# Shaping a nanobody against a YbjN domain-containing protein

The starting design is a 121-residue nanobody that rests its CDR3 loop against helices of the target, a YbjN domain-containing protein from Caulobacteraceae.

Target sequence: MDTSQTDETVLLSNDPLDVVEHVLTAENLPFDRTEDGDLAFSLAGDWKDYELWFAWRPEGDTLQLCLSMDQSVPRERRTAAHELIAAINPRVWLGHFELWEDGEIIFRHGMALMTGEQPSLAQAAAMIDVAVEAGDRFYPAFDFMLRGAKSPQEAIAACMFETVGEA

Starting nanobody: EVQLVESGGGLVQPGGSLRLSCAASGFSLNGNRNIGWVRRAPGKGEELVAYIKARDGDTDYADSVKGRFTISADISKNTAYLQMNSLRVEDTAVYYCAKLLTLLPGVPDHWGQGTLVTVSS

Co-folded model of the target and the binder:
Amino acid sequence: MDTSQTDETVLLSNDPLDVVEHVLTAENLPFDRTEDGDLAFSLAGDWKDYELWFAWRPEGDTLQLCLSMDQSVPRERRTAAHELIAAINPRVWLGHFELWEDGEIIFRHGMALMTGEQPSLAQAAAMIDVAVEAGDRFYPAFDFMLRGAKSPQEAIAACMFETVGEA
Amino acid sequence: EVQLVESGGGLVQPGGSLRLSCAASGFSLNGNRNIGWVRRAPGKGEELVAYIKARDGDTDYADSVKGRFTISADISKNTAYLQMNSLRVEDTAVYYCAKLLTLLPGVPDHWGQGTLVTVSS
């Protein structure tokens, strides 16, 4: 067997987002490149369509994926949202939720890549699954808190009960 | 946590039928989740037999089983099924239910413990 796979790998772009584009294109999913070079797209989840974007910053050696559940926290509820996020994040194996200054709840997950490295197709697809699964698991907790005026403890308890009850 | 529990395996004669079930928990088949069946015959590698994409309901099959096997899902029961008709000795294998990556549905990321299907006279 020859080693021509190494030569063909060198011919590929060093931009990690090209691998993500390949994954999306193979599944006929539309995406956009922003002016900052982020790769934005949407995927259906259990509760709603999520907006996702990948960011690659070479100076940081990190491929980042963000997911928005289109949940904006009004100013009077932001302390409660921070408490809920603090309760949720220890239950998240990869990535975390955060509250941005505009009040949007964002899930963020990153992969360290050395300069010149690209993720595999499976790694890029798995990053997306991690984000969508986190959104699906915890969207009800945030919705419960925001719509139902529930405490953070009540919101997380409802989410854990739902997981146990599905079996 | 993601769990996949297979049932319905057993001994069957060539030309017979079996229906495998996969009860999923820890995730919903509603939405963008993909589920499929992988089989492993003794001394052979793994073969993705069939999968269903939750996103659009599309199914796909290995050439070796097209026309004989049908994959389906019951969202309300969070259960996937593999209907296996016109079984052949070559179909003898351990069949694993698998949760597949959303945008790479040929790639499993979680597996059940498997159910044995033996096709023999």

Numbering runs sequentially along each chain, not by an antibody scheme. In CDR3, L101, L103 and L104 cover a largely nonpolar target surface, T102 hydrogen-bonds to target D129, and K99 pairs with target E133. Binder D109 lies near both acids. In CDR1, N32 bonds to the backbone of target A44, and R33 forms salt bridges with target D46 and D136. From CDR2, K53 and R55 pair with target E27.

All structures and binding effects here are computed, and confirming them would take experiments. Each variant is compared with the working design, the best so far.

## 1. G31→S and L100→Y

Do G31→S and L100→Y weaken the interaction with the target? Yes, the predicted interaction is far weaker.

Binder G31 only grazes target D46, as L100 does target D129, yet the variant cannot be placed reliably. These slight contacts do not explain the loss; larger side chains may disturb the loops' shape.

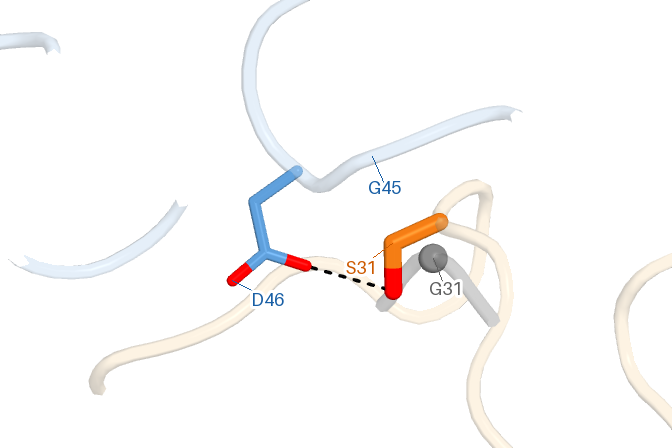
G31→S beside target G45 and D46, with the old residue in gray, the new in orange and the target in blue. The close-ups each come from a single predicted structure, whose polar contacts are dashed; a bond that most other predictions lack is treated as absent in the text.

## 2. R33→Q and R55→G

In what direction, if any, would R33→Q and R55→G move binding? Sharply downward, by prediction.

The arginines form salt bridges, R33 with target D46 and D136 and R55 with target E27. Without them, no clear binding mode emerges. Losing both positive charges beside an acidic surface is a plausible cause, though neither is shown to be essential.

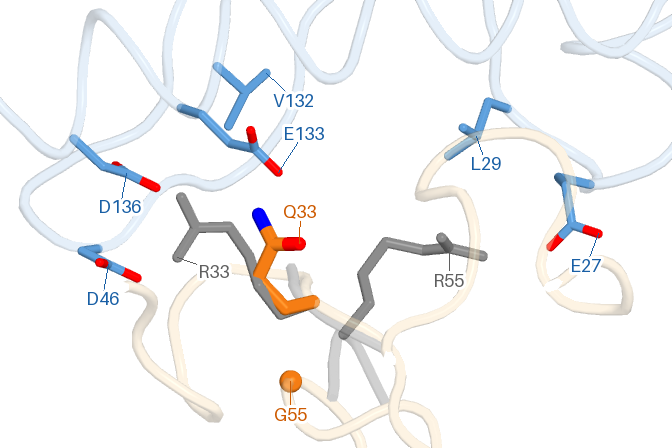
R33→Q and R55→G, overlaid on the earlier pose, near target E27, D46 and D136.

## 3. S28→Y, L104→M and D109→L

Would S28→Y, L104→M and D109→L disrupt binding? No, they greatly enhance predicted binding, and this becomes the working design.

Y28 rests against target D46, which serine only brushed. M104 keeps leucine's contacts with target L121 and A122 and also reaches A125. L109 lies against target D129, replacing a negative charge close to D129 and E133. Binder L101 also gains contact with D129, and binder H110 a hydrogen bond to E133. Less repulsion and fuller packing probably help, but their shares cannot be separated.

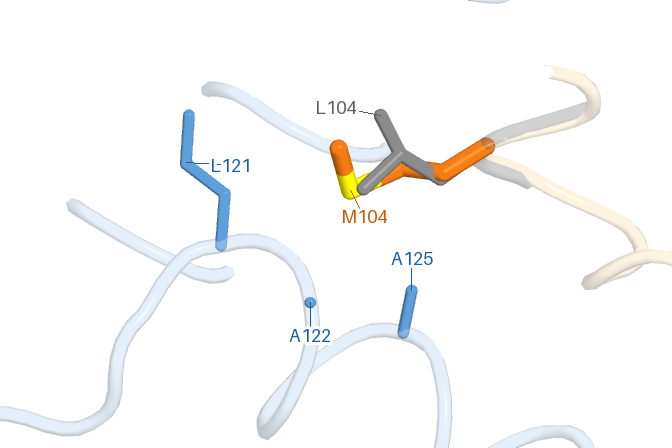
L104→M with target L121, A122 and A125.

## 4. L101→Y and M104→L

Do L101→Y and M104→L weaken the interaction? Yes, the modelled interaction weakens greatly.

Binder L101 covers target A122, A125, A126 and D129, with M104 alongside on L121, A122 and A125. The variant finds no convincing fit. Tyrosine may be too bulky for this close approach to a helix, and leucine may lack methionine's reach.

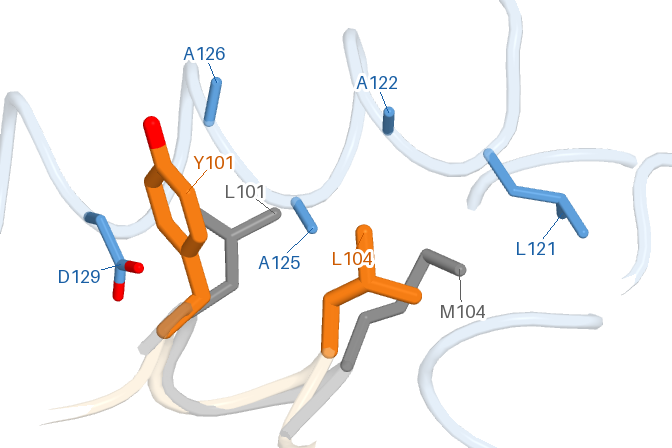
L101→Y and M104→L against target L121, A122, A125, A126 and D129.

## 5. G26→Y, K53→R and L101→I

Which way, if at all, would G26→Y, K53→R and L101→I move binding? Predicted binding goes down.

Y26 reaches target R137 and E162, where glycine had no lasting contact. However, the nanobody shifts: R53 lacks lysine's salt bridge to target E27, I101 retains only target A125, and binder N32 loses its packing against target A44. Preserving charge or hydrophobicity may not suffice when shape changes, although Y26 could also drive the shift.

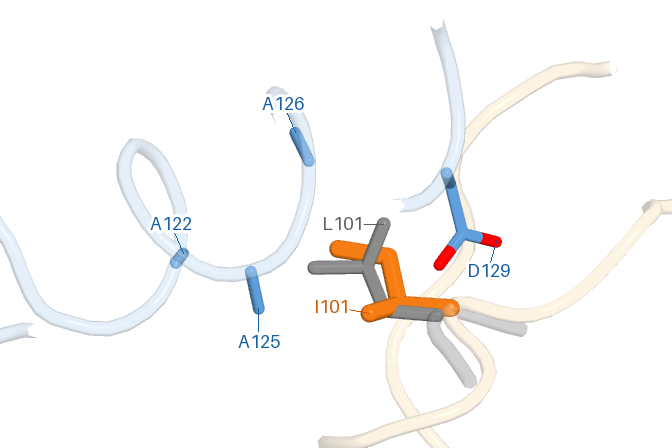
L101→I beside target A122, A125, A126 and D129.

## 6. K53→G and L103→F

Would K53→G and L103→F disrupt binding? Yes, severe disruption is predicted.

Glycine cannot reproduce K53's salt bridge to target E27, and a rigid ring may fit poorly where L103 meets target V23, E27 and L29. Either could explain why no dependable complex appears.

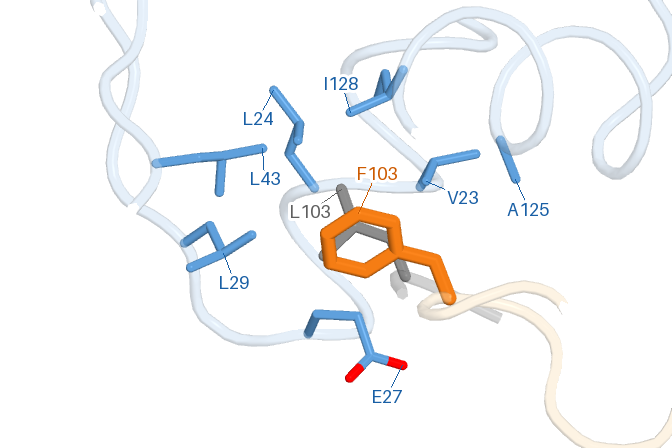
L103→F among target V23, E27, L29 and I128.

## 7. G26→Y and L103→K

Do G26→Y and L103→K weaken the interaction? Yes, it is computed to be much weaker.

Binder G26 has no stable target contact, whereas L103 nestles against target V23, E27 and L29. The variant's placement is uncertain. Burying lysine's charge among nonpolar groups is probably costly even with E27 nearby, though Y26 may contribute.

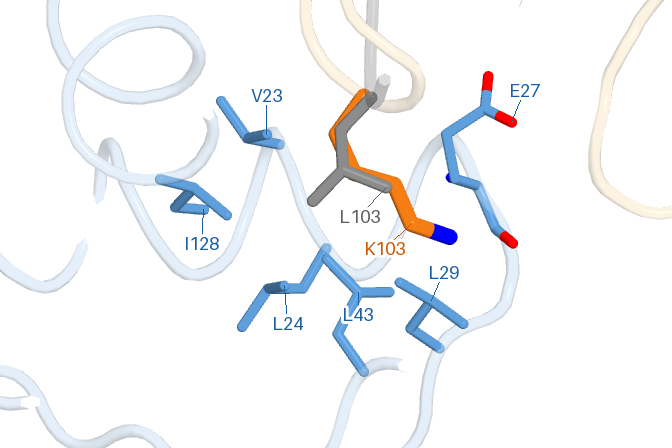
L103→K, superimposed on the earlier pose, near target V23, E27 and L29.

## 8. L101→M and M104→V

In what direction, if any, would L101→M and M104→V move binding? Steeply downward, in the prediction.

Binder L101 and M104 line the target helix from L121 to D129. Both replacements are hydrophobic, yet no reliable arrangement results. Shape seems to matter: valine is short and branched near the backbone, while methionine is more flexible than leucine.

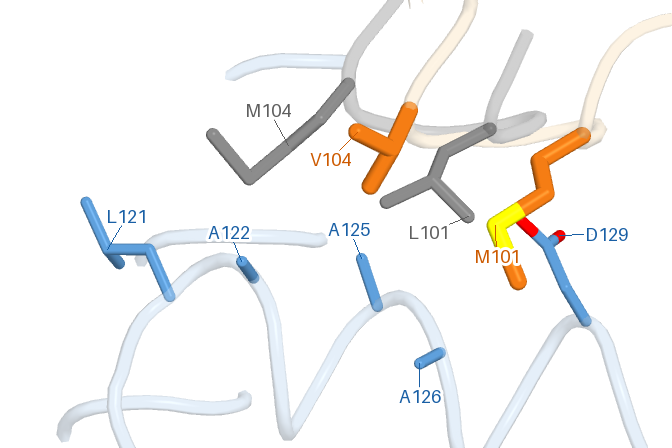
L101→M and M104→V along target L121, A122, A125, A126 and D129.

## 9. Y28→N and R55→M

Would Y28→N and R55→M disrupt binding? No, predicted binding improves, and both substitutions enter the working design.

N28 keeps tyrosine's contact with target D46 and adds a backbone hydrogen bond to it. By now R55 only skims target E27, so little seems lost when M55 makes no steady contact. Binder H110 also settles against target E133. The new bond may help, but neither substitution is tested alone.

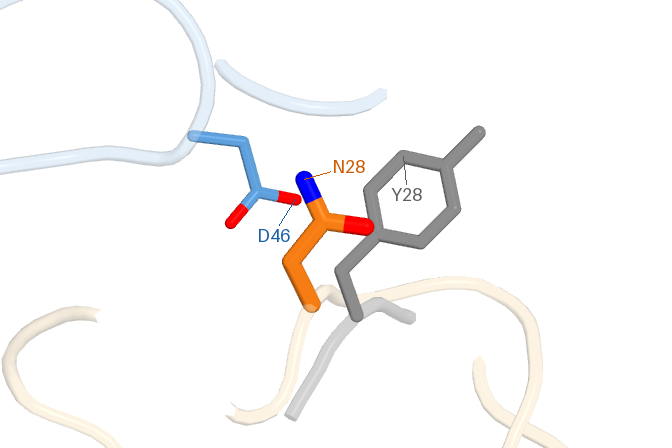
Y28→N next to target D46.

## 10. N28→T and T102→L

Do N28→T and T102→L weaken the interaction? Yes, the expected weakening is large.

T28 scarcely reaches target D46, losing N28's hydrogen bond. L102 keeps the backbone bond to target D129 but has no hydroxyl for the side-chain bond. Binder L109 and H110 also let go of target D129 and E133. New contacts from binder N32 to target A44 and binder L103 to target I128 apparently cannot compensate.

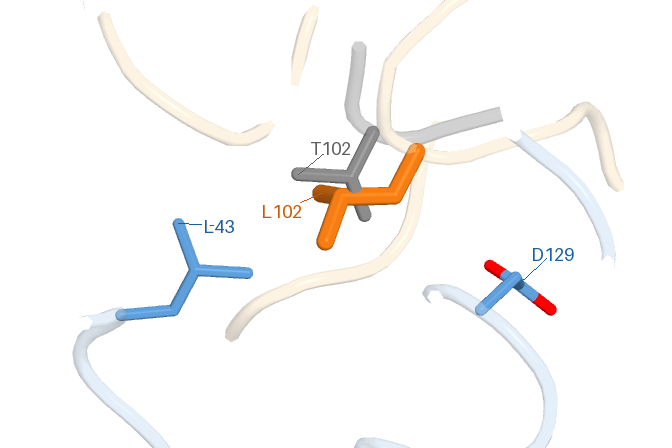
T102→L with target L43 and D129.

## 11. N32→V and H110→K

Which way, if at all, would N32→V and H110→K move binding? Far downward, as modelled.

V32 presses against target A44, which N32 only brushes in the working design. K110, despite its complementary charge, loses histidine's hydrogen bond and packing with target E133. The nanobody shifts, breaking N28's bond to target D46 and L109's contact with target D129. These losses seem to outweigh the local gain.

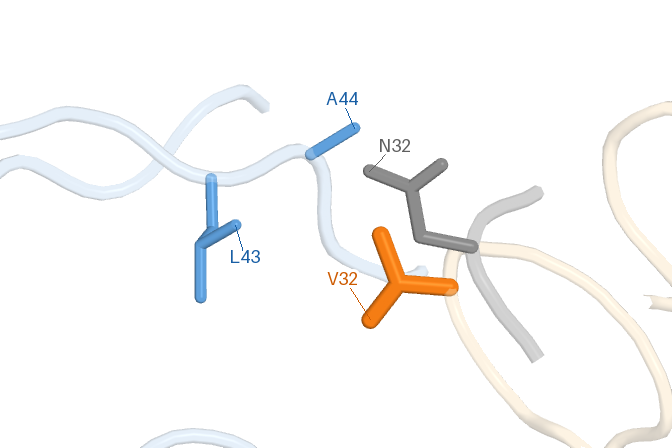
N32→V beside target L43 and A44.

## 12. R33→H and A54→T

Would R33→H and A54→T disrupt binding? No, they enhance computed binding, and both are carried forward.

H33 hydrogen-bonds to target D46 in place of arginine's salt bridges to D46 and D136. Binder position 54 has no lasting contact before or after. The contacts do not explain the gain, but they suggest that those salt bridges are dispensable.

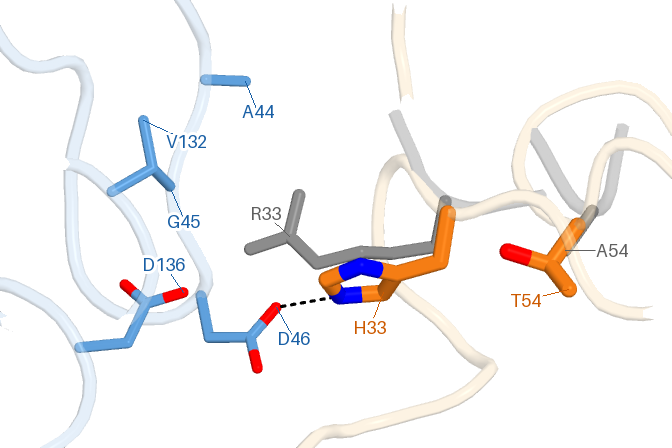
R33→H and A54→T with target A44, D46 and D136.

## 13. G26→I, F27→R and L103→G

Do G26→I, F27→R and L103→G weaken the interaction? Yes, the prediction is far weaker binding.

Binder G26 and F27 have little contact to lose, but L103 fits against target V23, E27, L29 and I128. No trustworthy pose remains. Glycine probably empties that site and loosens CDR3, although the CDR1 substitutions may also do harm.

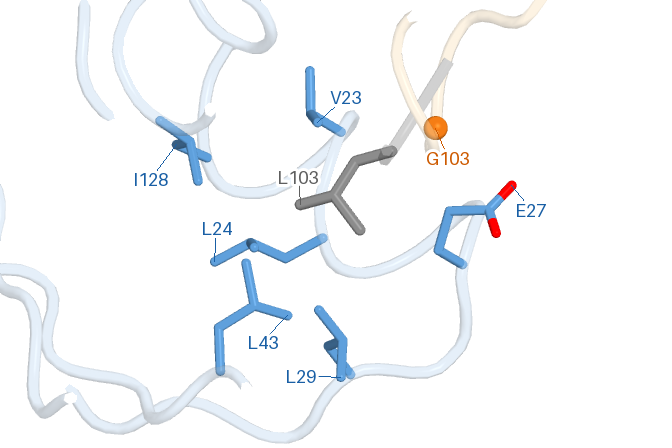
L103→G, laid over the earlier pose, with target V23, E27, L29 and I128.

## 14. M55→W and L103→S

In what direction, if any, would M55→W and L103→S move binding? Predicted binding falls a long way.

The variant has no well-defined place on the target. Small, polar serine is probably a poor substitute for L103 against target V23, L29 and I128. Binder M55 only grazes target A44, so the effect of tryptophan's bulk is unclear.

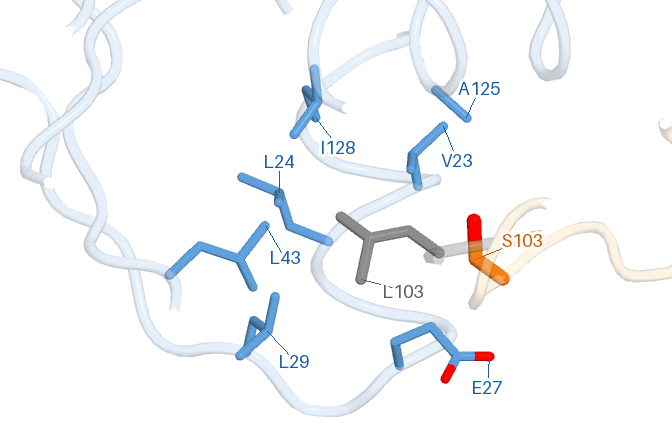
L103→S, overlaid on the earlier pose, among target V23, E27, L29 and I128.

## 15. P105→N and L109→K

Would P105→N and L109→K disrupt binding? Yes, modelled binding is badly disrupted.

Binder L109 rests on target D129, and P105 lightly touches target E27. Lysine might seem suited to the acidic surface, yet the variant cannot be positioned with confidence. Leucine's packing may be worth more than a charge, or proline may be needed to brace CDR3.

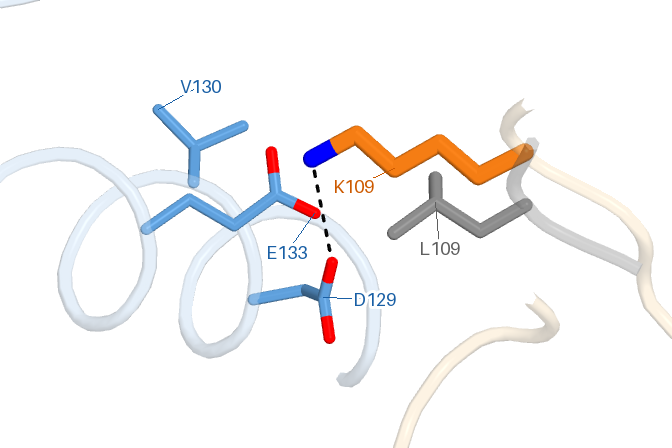
L109→K near target D129, V130 and E133.

## 16. F27→D, L100→W and P105→V

Do F27→D, L100→W and P105→V weaken the interaction? Yes, a much weaker interaction is expected.

The original residues make only glancing contact with target D46, D129 and E27, respectively, so lost contacts hardly explain the absence of a credible complex. These residues may instead support the loops' shape.

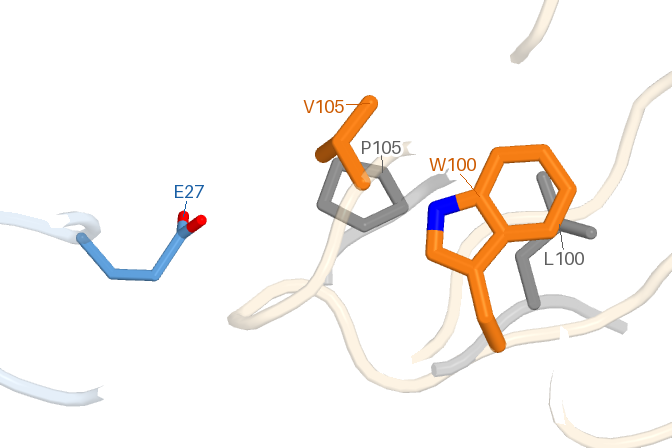
P105→V and L100→W with target E27.

## 17. M104→L and L109→D

Which way, if at all, would M104→L and L109→D move binding? Strongly downward, as computed.

Both restore starting residues. L104 still touches target L121 and A122 but misses A125, while D109 trades packing on target D129 for a like charge near D129 and E133. This supports the pair's contribution in variant 3, without showing which substitution matters more.

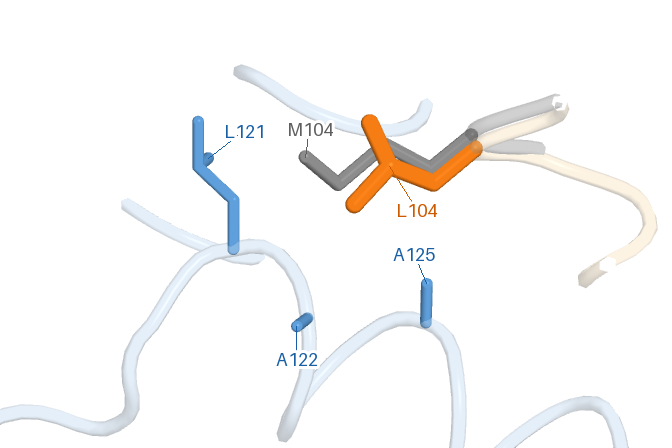
M104→L against target L121, A122 and A125.

## 18. N28→Y, L103→G and M104→G

Would N28→Y, L103→G and M104→G disrupt binding? Yes, predicted binding suffers greatly.

The glycines remove the side chains covering the target patches around V23 and L121, and tyrosine earlier lacked N28's backbone bond to target D46. No clear pose emerges, plausibly because so much nonpolar contact is gone.

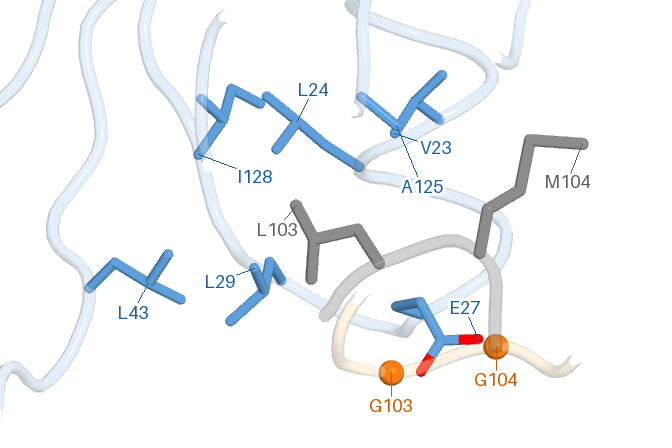
L103→G and M104→G, placed on the earlier pose, near target V23, L29, A125 and I128.

## The resulting design

Variant 12 is the best overall, differing from the start by S28→N, R33→H, A54→T, R55→M, L104→M and D109→L. It is predicted to bind far better than the starting design, with moderate confidence in the modelled interface.

Final nanobody: EVQLVESGGGLVQPGGSLRLSCAASGFNLNGNHNIGWVRRAPGKGEELVAYIKTMDGDTDYADSVKGRFTISADISKNTAYLQMNSLRVEDTAVYYCAKLLTLMPGVPLHWGQGTLVTVSS

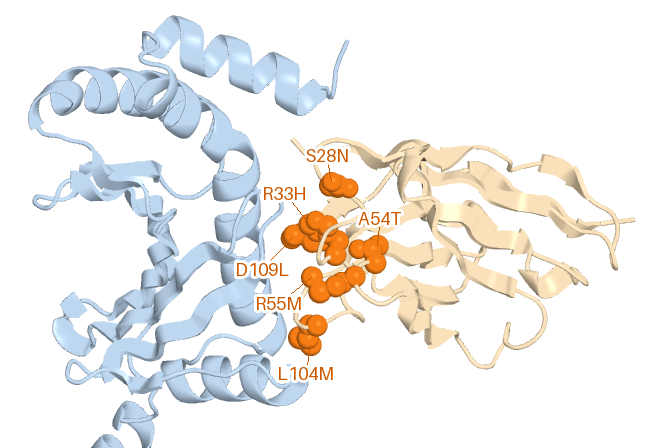
The final complex, with the target pale blue, the nanobody pale orange and side chains that differ from the start as orange spheres.

## What this target wants

The predictions favor a CDR3 whose hydrophobic side chains fit the target's helices: L101 on target A125, A126 and D129, L103 on target V23, E27, L29 and I128, and M104 on target L121, A122 and A125. At binder position 109, they favor uncharged leucine against target D129.

Around this core, they favor polar partners for the target's acids: binder N28 and H33 for D46, K53 for E27, T102 for D129, and K99 and H110 for E133. Arginine is not required at binder position 33 or 55.

They argue against an acid at binder position 109, aromatic, charged or tiny residues at 103, reshaping L101, and losing T102's hydroxyl. Variants that alter binder F27, L100 or P105 also fare poorly, although these residues hardly touch the target. Because every variant combines substitutions, each preference for a single position remains an inference.